Interviewer: The target is a bacterial MaoC-like domain-containing protein: MPPTHISIDRSLTQAEFDLFARLSGDDNPIHVDPDFSSRTRFGRTVAHGLFLCSILRGLAGQVRPGSRQVSKDVRFPAPTYTGEMMRFSAELVEEADGVAQVAVKAERVADGVVTCEGMFEMGAAA

The starting nanobody, numbered sequentially along its chain: QVQLQESGGGLVQAGGSLRLSCAASGSLFDFVFLGWYRQAPGKQRELVAAILLDGSIRYANSVKGRFTISRDNAANTVYLQMNSLKPEDTAVYYCNVVEPSPLLRLEEYWGQGTQVTVSS

Here is the predicted structure of the unmutated complex.
Amino acid sequence: MPPTHISIDRSLTQAEFDLFARLSGDDNPIHVDPDFSSRTRFGRTVAHGLFLCSILRGLAGQVRPGSRQVSKDVRFPAPTYTGEMMRFSAELVEEADGVAQVAVKAERVADGVVTCEGMFEMGAAA
Amino acid sequence: QVQLQESGGGLVQAGGSLRLSCAASGSLFDFVFLGWYRQAPGKQRELVAAILLDGSIRYANSVKGRFTISRDNAANTVYLQMNSLKPEDTAVYYCNVVEPSPLLRLEEYWGQGTQVTVSS
Repeated sequence: MPPTHISIDRSLTQAEFDLFARLSGDDNPIHVDPDFSSRTRFGRTVAHGLFLCSILRGLAGQVRPGSRQVSKDVRFPAPTYTGEMMRFSAELVEEADGVAQVAVKAERVADGVVTCEGMFEMGAAA
Repeated sequence: QVQLQESGGGLVQAGGSLRLSCAASGSLFDFVFLGWYRQAPGKQRELVAAILLDGSIRYANSVKGRFTISRDNAANTVYLQMNSLKPEDTAVYYCNVVEPSPLLRLEEYWGQGTQVTVSS
């Protein structure tokens, strides 16, 4: 039975940010250059928003196995840094006509700050 | 574990066309990146074309307007349509897929490659 709510706690690494920069083509130094980032208002490298979405899509897939993402509507209220324990979660909110509405969130465990949140629509895989 | 099988390579004269296919044995529906790379003798492997999670598509400048990447979700397959081929397109072409593992780490998978040779 797939869960209706799932979460995992894990920290992210600079190697993962670097990989995602290569894949996406977005190699803005705020994601990949710690020295440059130390001089920004963030002070550290920050994750790409789309990388966070890839993690959350993986969780949504565990809530609805075999599904594909039909749409997403997310926001990024705060940056996500390496080395900090993050809680990634997905929760089935509603399901109708073969489409599931899955609420997703990334939050920092230490202080509860939300760094990504929104809704994924998950449909049946063809 | 995703396994990738490329096909469609071969010998073609300049100006010709080839269609490469990359069939996946696992799920592509969780992908973060679906792409084609190529490596010519003595050169570094380079990105040719890619589809990202948000549906955006990237092409190398050297192939824009000549190559088209696409996917067929039902067939679990990624394609590269290569038109107006030039001798400089000669390379081994590799399919590349990145998707999250069950532990939500990004896992990168590569095919074995398919040779494309464009003669003048």

Designer: Every structure and binding outcome here is computed; none is measured.

Interviewer: Is the first trial, aspartate in place of the binder's Leu53 and glycine in place of Ser101, likely to harm binding?

Designer: No, it predicts a large gain and becomes the running best. Leu53, in CDR2, lay against target Leu50, Cys53, Ser54 and Arg57. Aspartate hydrogen-bonds to Ser54 and forms a salt bridge with Arg57, plausibly suiting those polar neighbors. Position 101 makes no steady contact either way, but the mutations' contributions can't be separated.

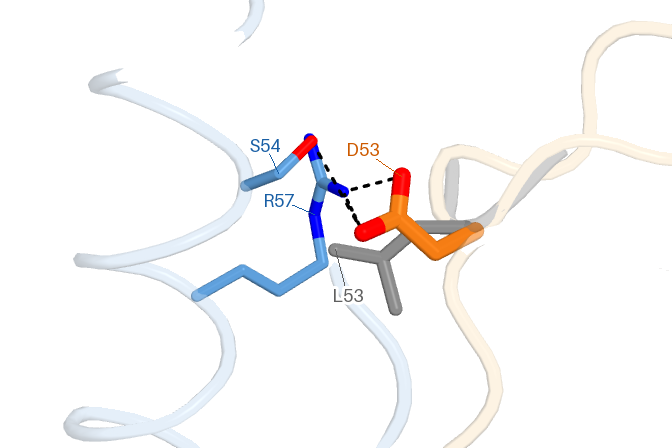
Aspartate replacing Leu53 near target Ser54 and Arg57, with the old side chain gray, the new orange and target residues blue. Here and below, any dashes link polar atoms that lie close in one sampled model; the description keeps to bonds found in a majority of the models.

Interviewer: Good or bad: threonine in place of Asn96?

Designer: Bad, by prediction. This CDR3 asparagine grazes target Arg22 and Leu23; threonine makes no steady contact. Binder Leu103 also loses its contacts, so the loop may settle differently.

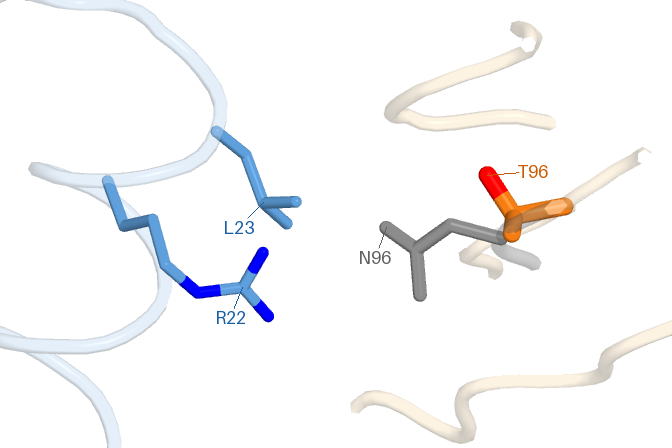
Threonine replacing Asn96 near target Arg22 and Leu23.

Interviewer: What is the net effect of glycine in place of Arg105?

Designer: A large predicted loss. Arginine rests against target Arg10 despite their like charges; with glycine, no reliable complex emerges. Losing the side chain may leave CDR3 too flexible.

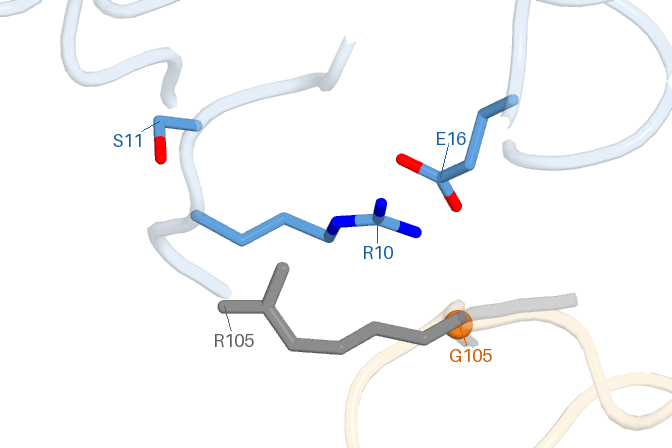
Glycine replacing Arg105 near target Arg10, Ser11 and Glu16.

Interviewer: Does leucine in place of Phe33, with asparagine in place of Asp54, outperform the running best?

Designer: No, it is predicted to underperform. In CDR1, leucine keeps phenylalanine's contact with target Leu23 and adds Ser24. Asparagine meets target Leu50, whereas aspartate skimmed Arg57 and Lys72. But the pose shifts, and binder Tyr37, Asp53 and Arg58 lose their existing hydrogen bonds. Either mutation could be responsible.

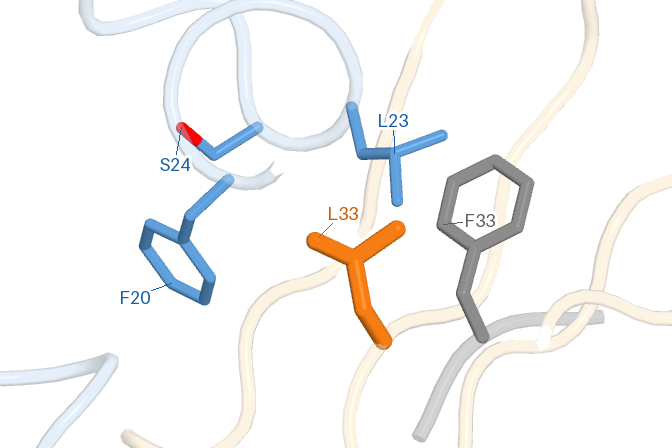
Leucine replacing Phe33 near target Phe20, Leu23 and Ser24.

Interviewer: Is tyrosine in place of Leu103, with tryptophan in place of Arg105, an improvement or a regression?

Designer: A large predicted regression. Leu103 touches target Ile8 and bonds through its backbone to Arg10, which Arg105 also touches. The variant has no dependable pose; perhaps the rings crowd this strand.

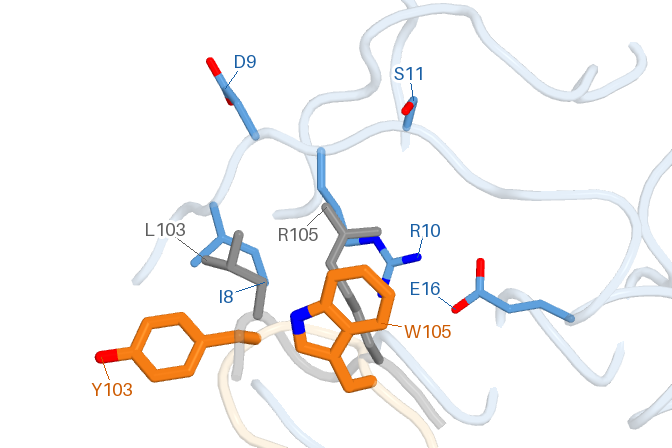
Tyrosine replacing Leu103 and tryptophan replacing Arg105 near target Ile8, Arg10 and Glu16.

Interviewer: Is glutamate in place of Leu103 likely to be harmful?

Designer: No, likely neutral. It gives up target Ile8 but keeps the backbone hydrogen bond to Arg10, suggesting that leucine's hydrophobic contact is dispensable. Leucine stays.

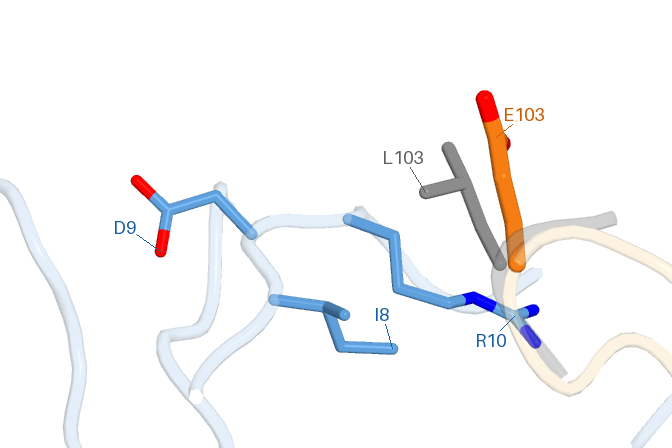
Glutamate replacing Leu103 near target Ile8, Asp9 and Arg10.

Interviewer: Good or bad: glutamine in place of Leu106?

Designer: Very bad, the prediction says. Leucine nestles against target Leu19 and Phe51, and glutamine yields no convincing pose. A polar amide probably suits that oily patch poorly.

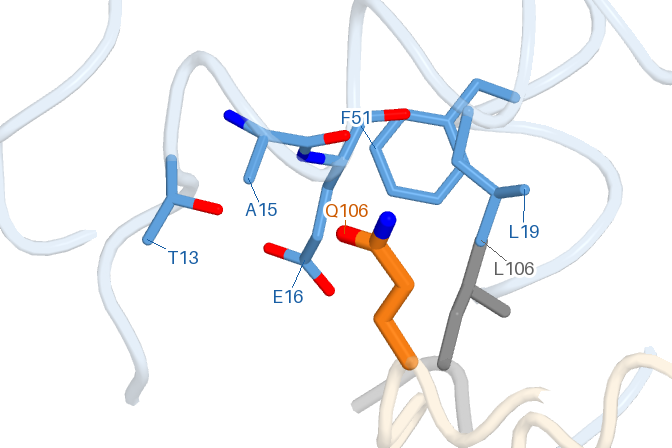
Glutamine replacing Leu106 near target Glu16, Leu19 and Phe51.

Interviewer: What is the net effect of tryptophan in place of Leu103 and tyrosine in place of Leu104?

Designer: A large computed loss, with no reliable placement. Both leucines touched target Ile8 and made backbone bonds to Arg10, and Leu104 also reached Ile55, Gly58 and Leu59. The rings may be too bulky, though neither can be blamed individually.

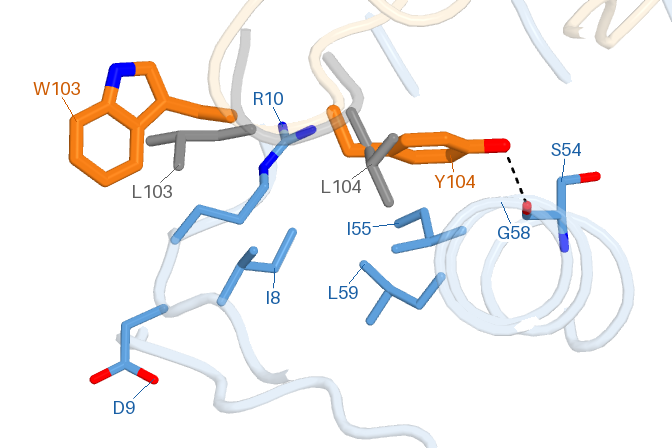
Tryptophan replacing Leu103 and tyrosine replacing Leu104 near target Ile8, Arg10, Ile55 and Leu59.

Interviewer: Does leucine in place of Val98 outperform the running best?

Designer: No, it is predicted to fall far short. Valine touches target Leu23, and leucine adds Leu19. Yet binder Tyr37, Arg58 and Leu103 lose their hydrogen bonds to target Arg22, Leu23 and Arg10, respectively. Despite new contacts elsewhere, the longer side chain seems to disturb the fit.

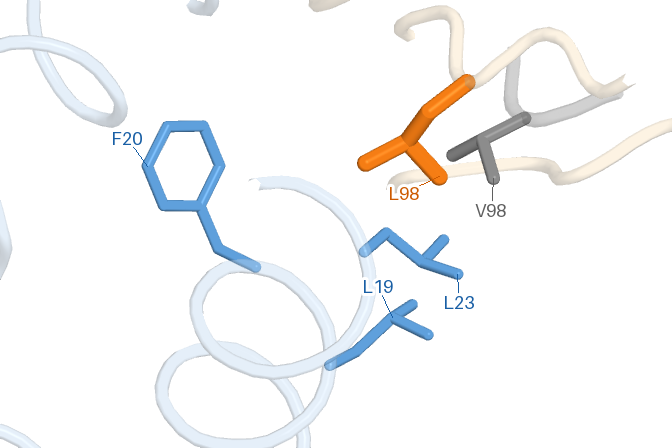
Leucine replacing Val98 near target Leu19, Phe20 and Leu23.

Interviewer: Improvement or regression: glutamine in place of Val98?

Designer: A large modelled regression. Valine's contact with target Leu23 gives way to an uncertain pose. With leucine also faring poorly, this spot apparently needs something compact and nonpolar.

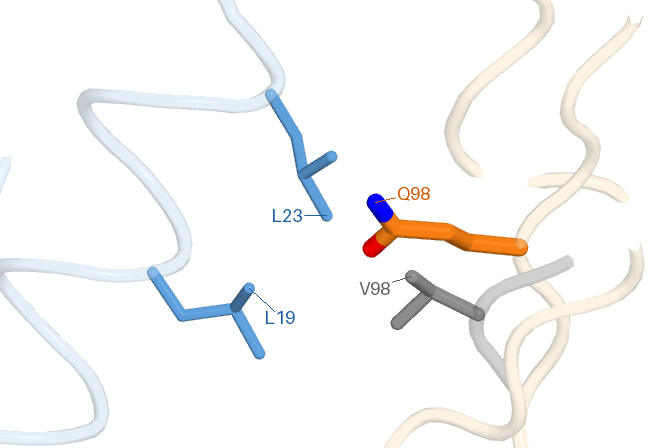
Glutamine replacing Val98 near target Leu19 and Leu23.

Interviewer: Is phenylalanine in place of Leu103 likely to be harmful?

Designer: Yes, likely harmful. The ring only brushes target Ile8 and Arg10, and the backbone bond disappears. Since glutamate was tolerated, shape may matter more here than hydrophobicity.

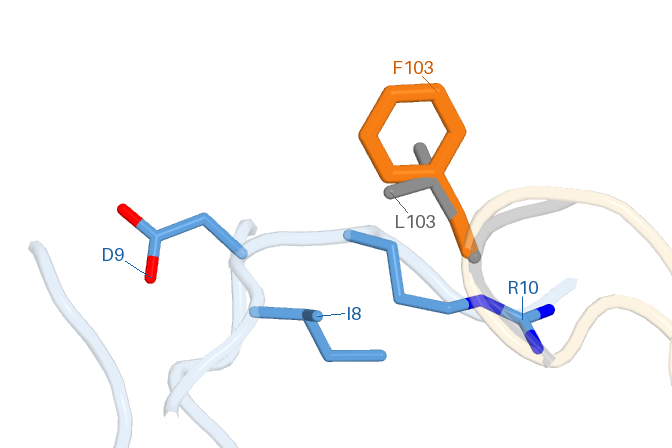
Phenylalanine replacing Leu103 near target Ile8, Asp9 and Arg10.

Interviewer: Good or bad: proline in place of Leu52?

Designer: Predicted to be very bad. Leucine's light touch on target Leu23 goes, and neighboring binder Asp53 loses its bonds to target Ser54 and Arg57. Proline's constrained backbone probably distorts CDR2.

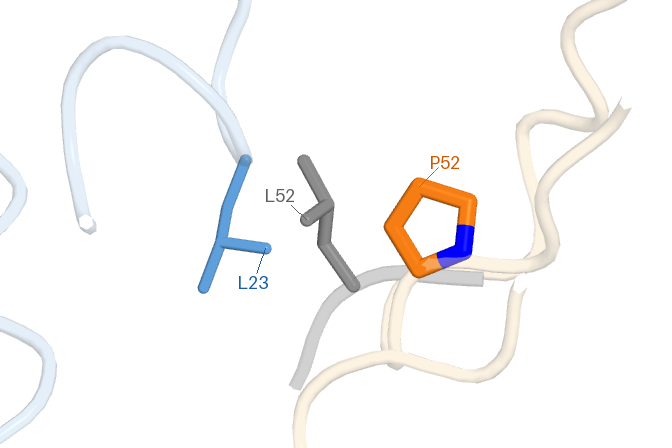
Proline replacing Leu52 near target Leu23.

Interviewer: What is the net effect of lysine in place of Leu106?

Designer: A large expected loss. Leucine's packing against target Leu19 and Phe51 is replaced by no credible pose. As with glutamine, the patch seems to reject a polar tip.

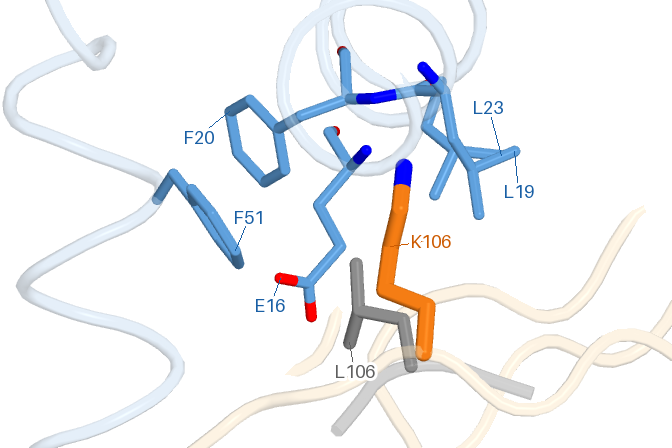
Lysine replacing Leu106 near target Glu16, Leu19 and Phe51.

Interviewer: Does leucine in place of Asp54 outperform the running best?

Designer: No, it underperforms in the prediction. Aspartate skimmed target Arg57 and Lys72; leucine lies against Gln69, Ser71 and Lys72. Binder Asp53 gains a salt bridge to Lys72 but loses its bond to Ser54, and binder Leu103 loses its contacts. Those losses may outweigh the gains.

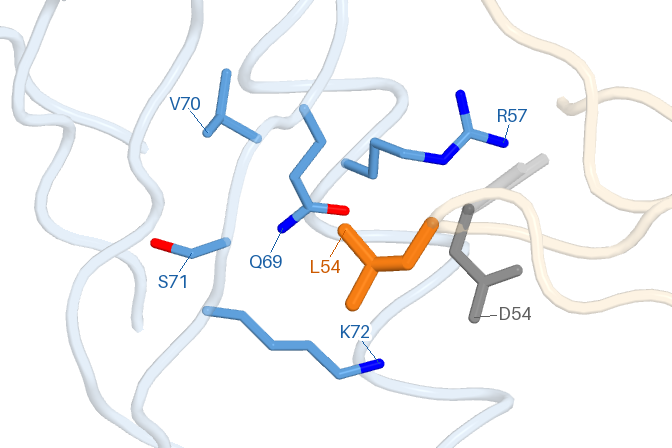
Leucine replacing Asp54 near target Gln69, Ser71 and Lys72.

Interviewer: Improvement or regression: glutamate in place of Arg58?

Designer: A predicted regression. This CDR2 arginine hydrogen-bonds to target Leu23's backbone and touches Ser24, while glutamate holds no steady contact. Presumably the missing hydrogen-bond donor matters.

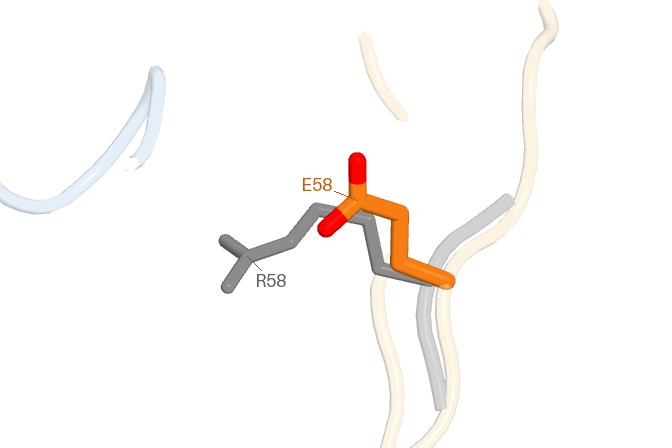
Glutamate replacing the binder's Arg58.

Interviewer: Is asparagine in place of Asp53, with glutamine in place of Arg105, likely to be harmful?

Designer: No, likely neutral, so neither is kept. Asparagine trades aspartate's bonds with target Ser54 and Arg57 for glancing contact. Glutamine, just reaching target Arg10 and Glu16, removes the like-charge pairing. The effects might cancel, or both might be small.

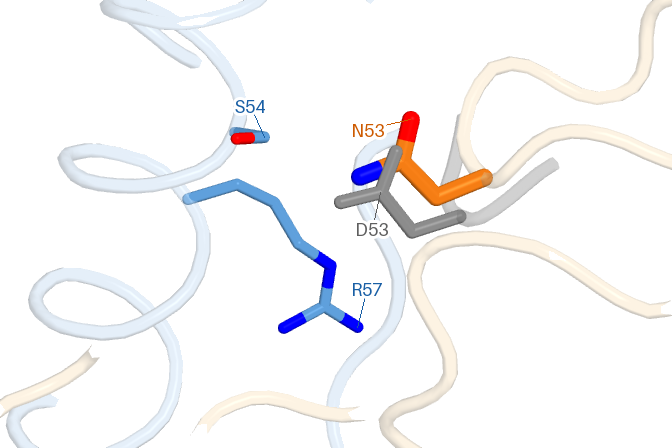
Asparagine replacing Asp53 near target Ser54 and Arg57.

Interviewer: Good or bad: threonine in place of Ser56?

Designer: Good, as predicted, and it becomes the running best. Neither CDR2 residue steadily touches the target, so contacts don't explain the gain.

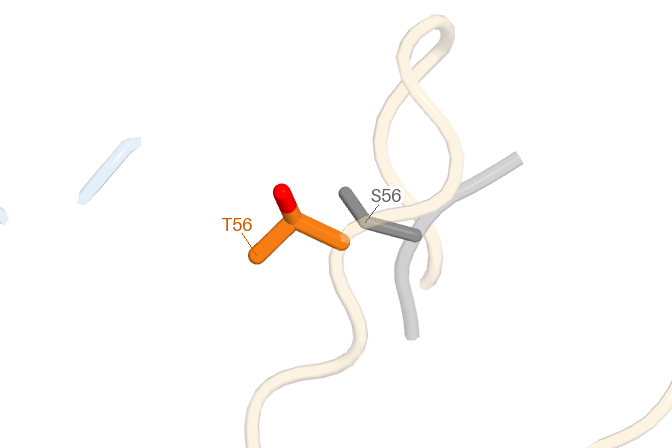
Threonine replacing the binder's Ser56.

Interviewer: What is the net effect of leucine in place of Pro100?

Designer: A predicted gain, and it is kept. Proline had no steady contact; leucine reaches target Ile55, plausibly extending CDR3's hydrophobic surface. Binder Leu106 gains packing and a backbone bond with target Glu16, although binder Leu103's bond to Arg10 and Phe29's contact with target Ala125 go.

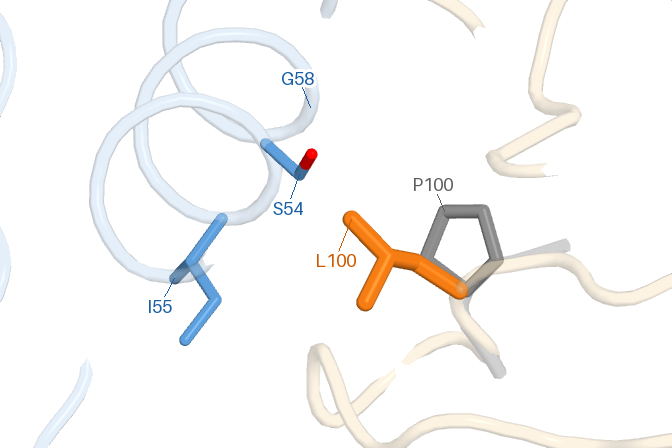
Leucine replacing Pro100 near target Ser54, Ile55 and Gly58.

Interviewer: Which design is best overall?

Designer: The one carrying Asp53, Thr56, Leu100 and Gly101, predicted to bind far better than the start, with a confidently modelled interface: QVQLQESGGGLVQAGGSLRLSCAASGSLFDFVFLGWYRQAPGKQRELVAAILDDGTIRYANSVKGRFTISRDNAANTVYLQMNSLKPEDTAVYYCNVVELGPLLRLEEYWGQGTQVTVSS

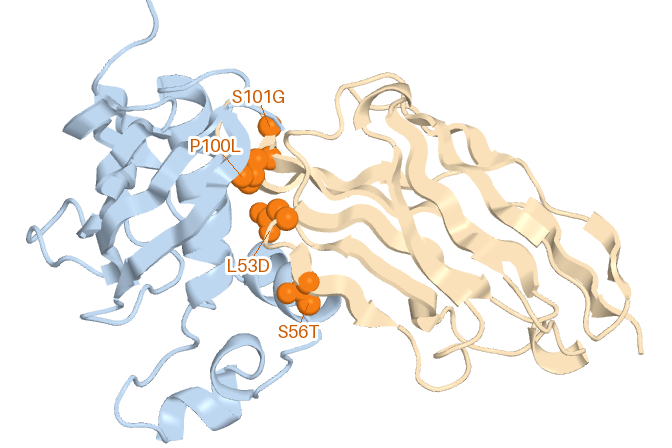
The final complex, target pale blue and binder pale orange, with side chains that differ from the start as orange spheres.

Interviewer: What does this target want from a binder?

Designer: The predictions favor aliphatic CDR3 side chains on its hydrophobic surface: Leu100 against target Ile55, Leu104 against Ile8, Ile55 and Leu59, Leu106 against Leu19 and Phe51, and compact Val98 against Leu23, which binder Phe33 also covers.

Around these, they favor polar partners. Binder Tyr37, Asn96 and Glu108 engage target Arg22, and binder Arg58 donates hydrogen bonds to the backbone at Arg22 and Leu23. Binder Asp53 pairs with target Ser54 and Arg57, though its contribution is never isolated.

On the binder, they argue against polar residues at 106, longer ones at 98, aromatic rings at 103, glycine at 105, proline at 52, glutamate at 58, threonine at 96 and leucine at 54. Added packing seems to help only when the surrounding hydrogen bonds largely survive.